# Mutating a minibinder against ribonuclease H

The target was ribonuclease H from the Rhizobium/Agrobacterium group.

Target sequence: MNDNLHIYVDGSFSSDTQTGGWAFVVYHNEIQIASASGRLHARSNGHTEILALLRALEWIAISKTGEDIVVWSDSHYVVDGCNRLLKIWRNNGWKRVVANPRERKRAIPDLEEWQAVDRTLADLTSTIIRWCKGHSGSTGNEEADKLASVRLLDSGT

Starting binder: MSLFEELKKELKKFPKGYTISIEVDIDGSVKISAKPNKNSKKKEISLELPYDPKEFKKLEKLFKKYDKPSKEEQFVLALLILGLKALKEIKKSK

This is the structural model for those sequences.
Amino acid sequence: MNDNLHIYVDGSFSSDTQTGGWAFVVYHNEIQIASASGRLHARSNGHTEILALLRALEWIAISKTGEDIVVWSDSHYVVDGCNRLLKIWRNNGWKRVVANPRERKRAIPDLEEWQAVDRTLADLTSTIIRWCKGHSGSTGNEEADKLASVRLLDSGT
Amino acid sequence: MSLFEELKKELKKFPKGYTISIEVDIDGSVKISAKPNKNSKKKEISLELPYDPKEFKKLEKLFKKYDKPSKEEQFVLALLILGLKALKEIKKSK
């Protein structure tokens, strides 16, 4: 069945300006029907990647479509986080799962964002997160990349 | 005419042939657009929303009270509510 919604997410980060972008594009039967993007001061590339995912999940939750949804990301950080690490982190009290005791005291990177993803996903029973290869000619991934793209700002930071 | 009534009127115009987009820029500006799909002679229609998080909160409350929105209306209202969330993130980061 190809009557699913397919959502492509991507982030972008410029370390020179600490400026990030996030985007998602929504397809139904290979036709783009919606998109969103935003800009902000960001901490890292990973921060923007998880924000793009979170914004897409929030849109799904708010819109209450009832449809089966596949969310595509070319970020191993996002996909591994969603499909494997979230459960481990939640069951471990949101602490790092590493052998070194001193490193276990350090916060999980992007903790607040991951907790928001976990809460939002808990309410989404028909949404799955899949990996897609970036720069492979996928129209959805390329459109999300374009919308998320940031460039150096002329003004100082 | 309130911002919500204006948006409701515009939502009735976009049932087919458009992609609905929201853009939240770093300066706090928000633009919602209806972009024609390919092979259309229609022009893009866009609306810039004022930087006013209180107006977005009003929209969220009205959306919860909006009786039986169409799927398209629900998608657009969800984008508007998402814009409010993104604006809050910009304020926190500055």

All structures and binding outcomes here are a computer model's predictions, not measurements.

## Round 1: Q74->I/K85->D/E89->Y

On the binder's third helix, K85 formed a salt bridge with target E58, while Q74 grazed target S63 and K64, and E89 grazed target R55. Predicted affinity fell sharply, so the starting design remained the baseline. I74 rested on target S63, and Y89 on target L51 and E113. D85 brought a negative charge near E58, probably turning attraction into repulsion.

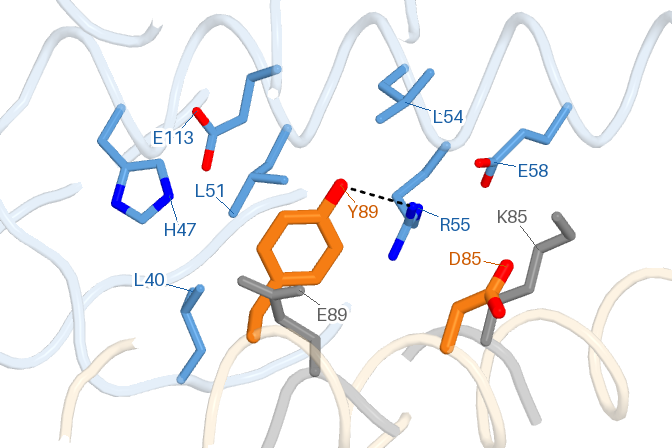
E89->Y and K85->D near target L51, R55, E58 and E113, with old side chains gray, new ones orange and target residues blue. In every panel, a dashed line is a polar contact in that particular model; some don't hold up in repeat predictions, and the text doesn't count them.

## Round 2: Y18->S/I22->L/F75->K

Loop residue Y18 brushed target Q32 and I33. In the first strand, I22 made backbone hydrogen bonds with target S35 and S37, while helical F75 lay against target I33, W59 and T65. The variant was predicted to bind better and became the baseline. S18 made little contact and L22 kept the strand pairing. K75 added a salt bridge with target E67, a possible but unisolated benefit.

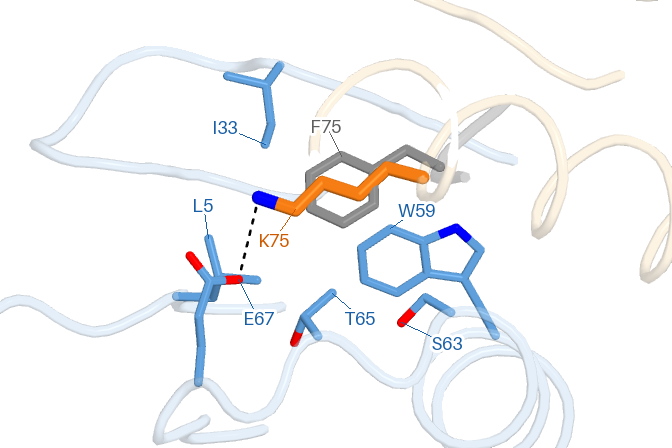
F75->K beside target I33, W59, T65 and E67.

## Round 3: L22->Y/L82->I

L22 lay against target A36, and helical L82 against target F24, R55 and E58. The model judged binding less likely, and the baseline stood. Both replacements kept those contacts, and I82 also reached target W59. However, binder K75 and K85 lost their salt bridges, suggesting that altered side-chain shapes had nudged the helix.

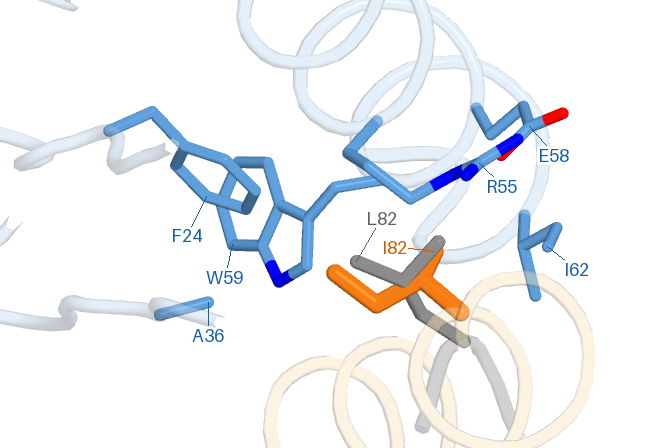
L82->I among target F24, R55, E58 and W59.

## Round 4: L22->I/Q74->I/K85->E

L22 paired with the target strand, Q74 hydrogen-bonded to target S63, and K85 bridged to target E58. Predicted affinity dropped steeply, and the mutations were discarded. I22 preserved the pairing, I74 lost the hydrogen bond, and E85 hardly reached E58. An acid at 85 was again suspect, although both such variants also carried Q74->I.

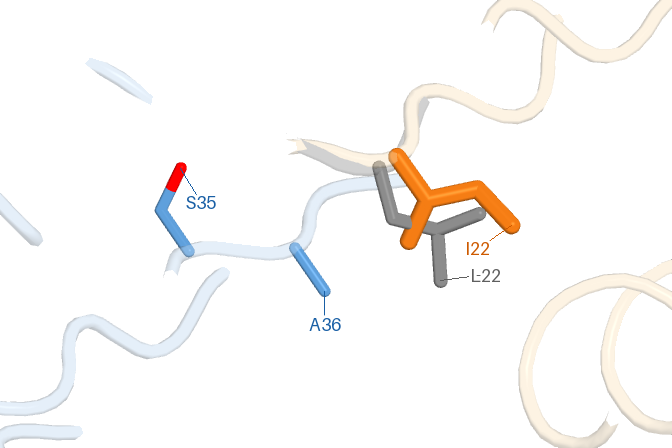
L22->I next to target S35 and A36.

## Round 5: D25->Q/K75->N/L79->D

Binder D25 and K75 formed salt bridges with target R39 and E67, respectively, and L79 nestled against target F24 and W59. This variant was far less likely to bind, by the model, and was dropped. It had no reliable docked arrangement to inspect. Pressing an aspartate against aromatic rings while removing two salt bridges was plausibly costly.

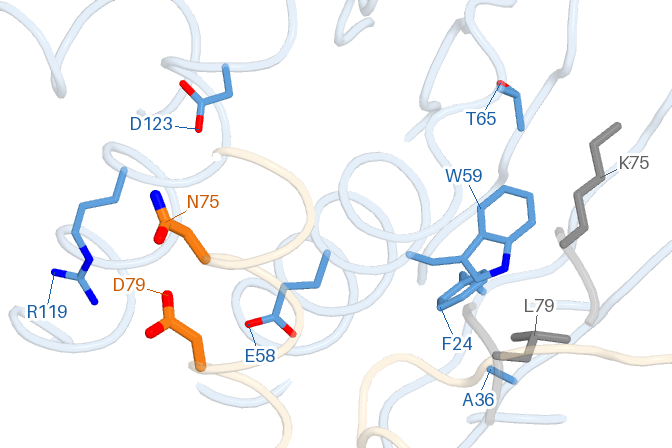
K75->N and L79->D near target F24, W59 and T65, with the variant overlaid on the earlier design's pose.

## Round 6: S21->Q/Q74->T

Binder S21 and Q74 hydrogen-bonded to target S35 and S63, respectively. Predicted affinity held about steady, and the baseline was retained. Q21 only skimmed S35, and T74 touched S63 without a hydrogen bond, suggesting that neither bond was essential.

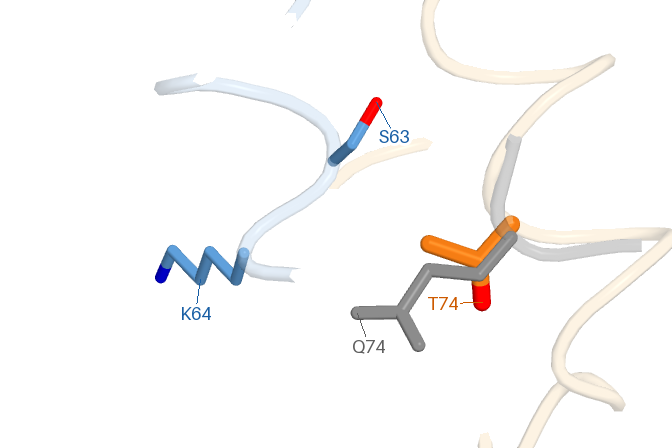
Q74->T beside target S63 and K64.

## Round 7: I20->V/F63->L

I20 paired through its backbone with target I33 and S35, whereas binder F63, in the second helix, had no lasting target contact. Predicted affinity rose, and both mutations joined the baseline. V20 kept the pairing and L63 stayed off the interface. Binder D27 gained a salt bridge with target R39, but other contacts vanished, leaving the cause unclear.

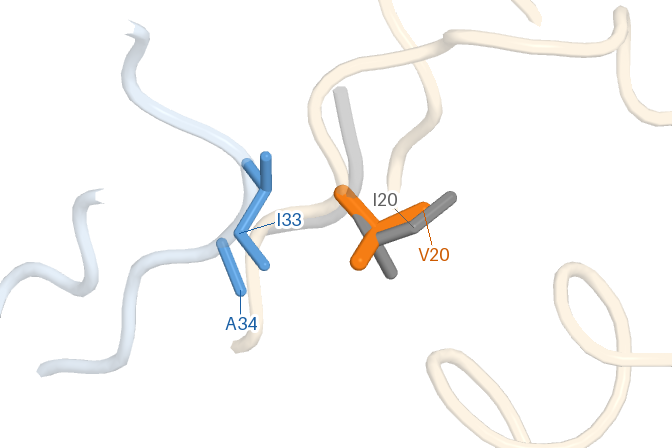
I20->V alongside target I33 and A34.

## Round 8: I81->F/I90->Y

On the third helix, I81 touched target I62 and I90 touched target L40. The pair was predicted to bind worse and was set aside. F81 still met I62, but Y90 found no stable partner, and binder I26 and D27 lost their bonds to target R39. The larger rings may have disturbed that end of the interface.

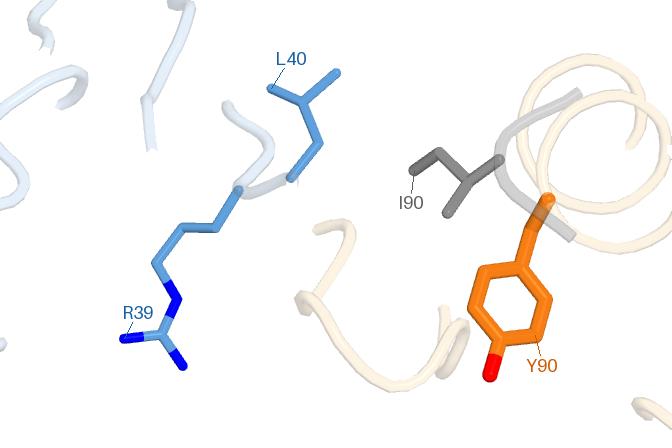
I90->Y near target R39 and L40.

## Round 9: E23->M/L82->A/E89->L

Binder E23 and E89 formed salt bridges with target R151 and R55, respectively, and L82 sat against target F24, R55 and E58. Predicted affinity declined, so the baseline stayed. M23 touched R151 without pairing charges, while A82 and L89 scarcely reached the target. Lost packing and lost salt bridges could both have contributed.

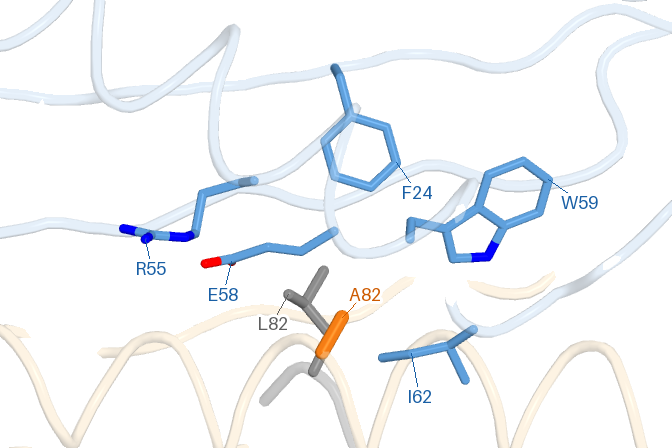
L82->A facing target F24, R55, E58, W59 and I62.

## Round 10: I26->K/L87->A

Loop residue I26 made a backbone hydrogen bond with target R39 and leaned on R39, L40 and H41. Helical L87 had no persistent target partner. By the model, binding became more likely, making this the new baseline. K26 kept only the backbone bond, and A87 stayed clear of the target. With two salt bridges also lost elsewhere, the contacts did not explain the gain.

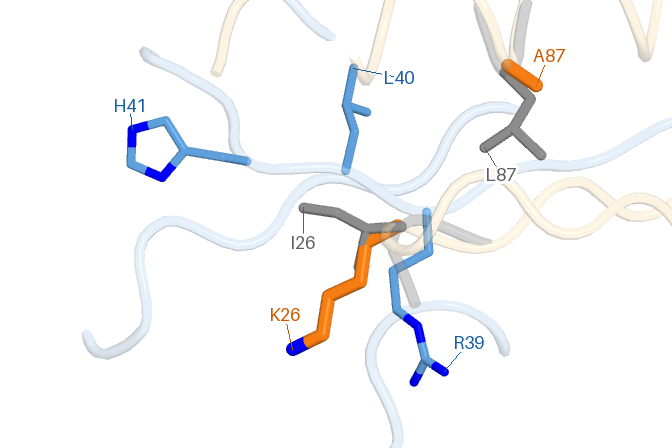
I26->K and L87->A, shown with target R39, L40 and H41.

## Round 11: I81->A/K85->R/I90->W

Binder I81, K85 and I90 contacted target I62, E58 and L40, respectively. The prediction barely moved, and none of the mutations was kept. A81 still touched I62, and R85 preserved the salt bridge, as another positive side chain could. W90 spread over target R39, L40 and H41, but three binder residues lost bonds to R39, perhaps offsetting any benefit.

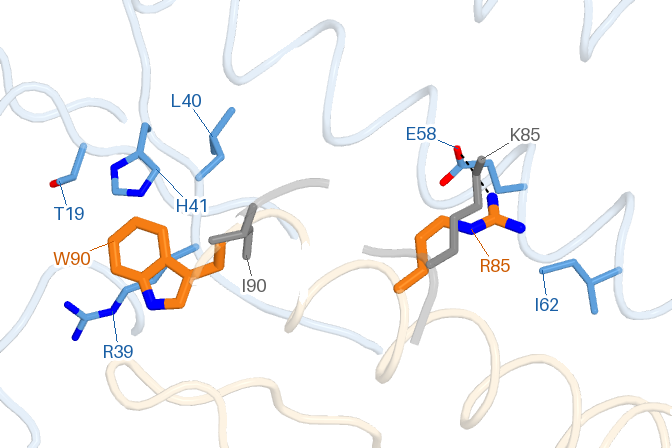
I90->W and K85->R near target R39, L40, H41 and E58.

## Round 12: V20->P/Q74->K

V20 paired with target I33 and S35, and Q74 hydrogen-bonded to target S63. The variant was predicted to bind about as well, leaving the baseline in place. K74 lost contact. P20, lacking a backbone NH, gave up the I33 bond but kept S35 and touched target A34. This end of the strand seemed forgiving.

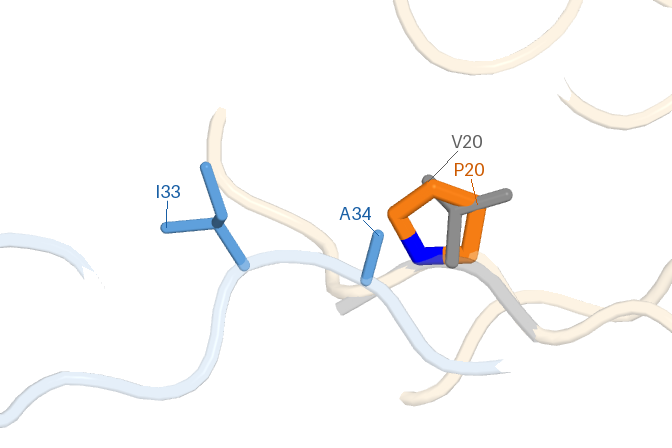
V20->P beside target I33 and A34.

## Round 13: L22->Q/A78->F

L22 rested on target A36, and helical A78 on target I62 and S63. A large fall in predicted affinity ruled the pair out. Both replacements kept their partners, but binder A86 and I90 lost hold of target R55 and L40. The bulky F78 may have levered the helix away, or polar Q22 may have suited A36 poorly.

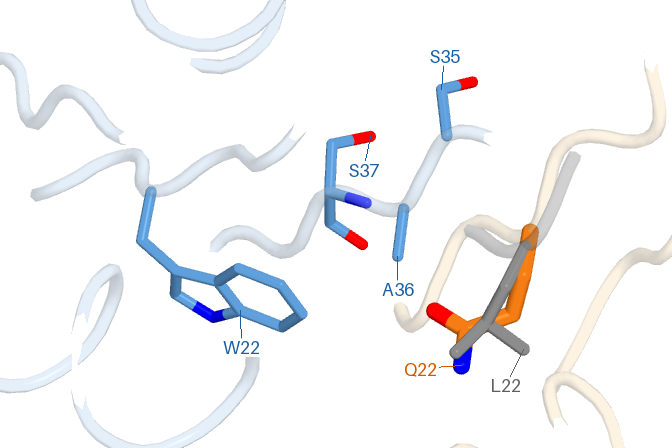
L22->Q near target W22, S35, A36 and S37.

## Round 14: V24->P/E89->D

V24 made backbone hydrogen bonds with target S37 and R39, and E89 bridged to target R55. The model predicted much worse binding, and the baseline was unchanged. D89 kept its salt bridge. P24 touched target S37 and G38 but lost both backbone bonds, and binder D25 and K26 released R39. Proline probably unzipped this part of the shared sheet.

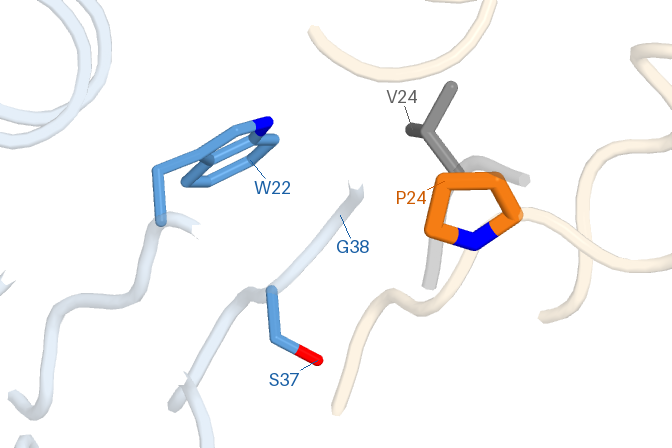
V24->P against target W22, S37 and G38.

## Round 15: K26->E/K58->E/Q74->K

K26 and Q74 hydrogen-bonded to target R39 and S63, respectively, while binder K58, in the second helix, had no regular target contact. Predicted affinity was essentially unchanged, and the variant was not adopted. Binder E58 and K74 sat off the interface. E26 kept the backbone bond and touched target R39 and L40, suggesting that charge mattered little there.

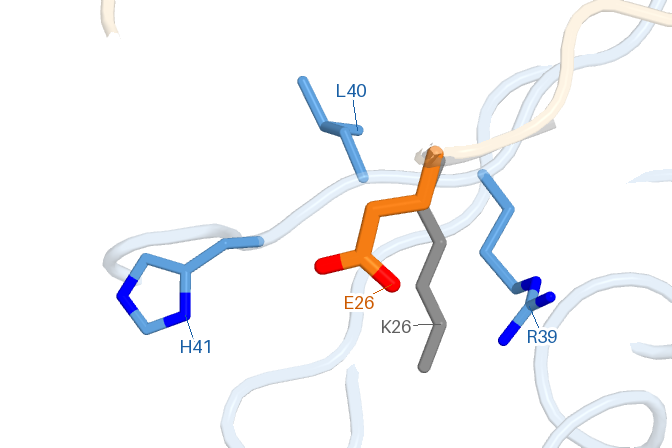
K26->E beside target R39, L40 and H41.

## Round 16: I45->F/E89->K

I45, in the third strand, lay off the interface, while E89 bridged to target R55 close to target E58. Binding was about equally likely, by the model, so the baseline held. F45 made no steady contact. K89 neared the like-charged R55 but bridged to E58, which binder K85 released, apparently an even trade.

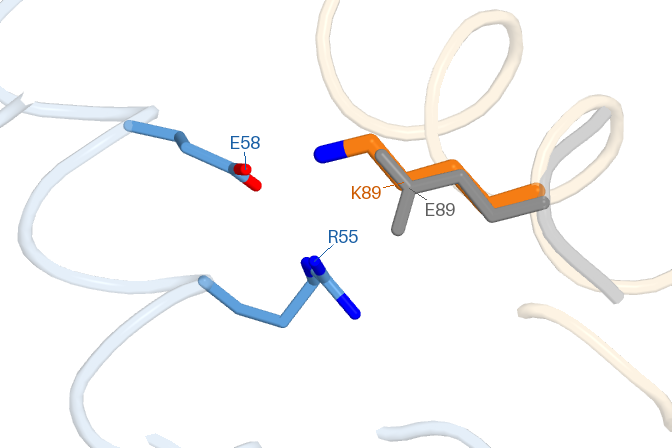
E89->K with target R55 and E58.

## The final design

The best design came from round 10 and was predicted to bind far better than the start, with a confidently modelled interface. It carried Y18->S/I20->V/I22->L/I26->K/F63->L/F75->K/L87->A.

Final binder: MSLFEELKKELKKFPKGSTVSLEVDKDGSVKISAKPNKNSKKKEISLELPYDPKEFKKLEKLLKKYDKPSKEEQKVLALLILGLKAAKEIKKSK

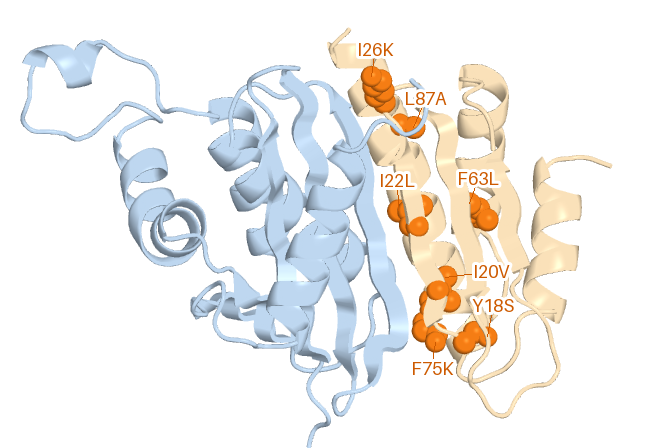
The final complex, with the target pale blue, the binder pale orange and side chains differing from the start as orange spheres.

## What this target wants

Because mutations came in groups, the lessons for single positions are inferences. The predictions favor a strand whose backbone, at binder positions 20, 22, 24 and 26, pairs with target I33, S35, S37 and R39. Leucine suits 22, and acids at 23 and 25 complement target R151 and R39.

On the helix, they favor a small residue at 78 against target I62 and S63, leucines at 79 and 82 against target W59 and F24, and isoleucine at 90 against target L40. Lysine or arginine at 85 supplies a positive partner for target E58. Binder positions 26 and 74 appear tolerant, and 89 accepts either charge.

The predictions argue against proline at 24, acids at 79 or 85, bulk at 78, and replacing the leucines at 22 or 82.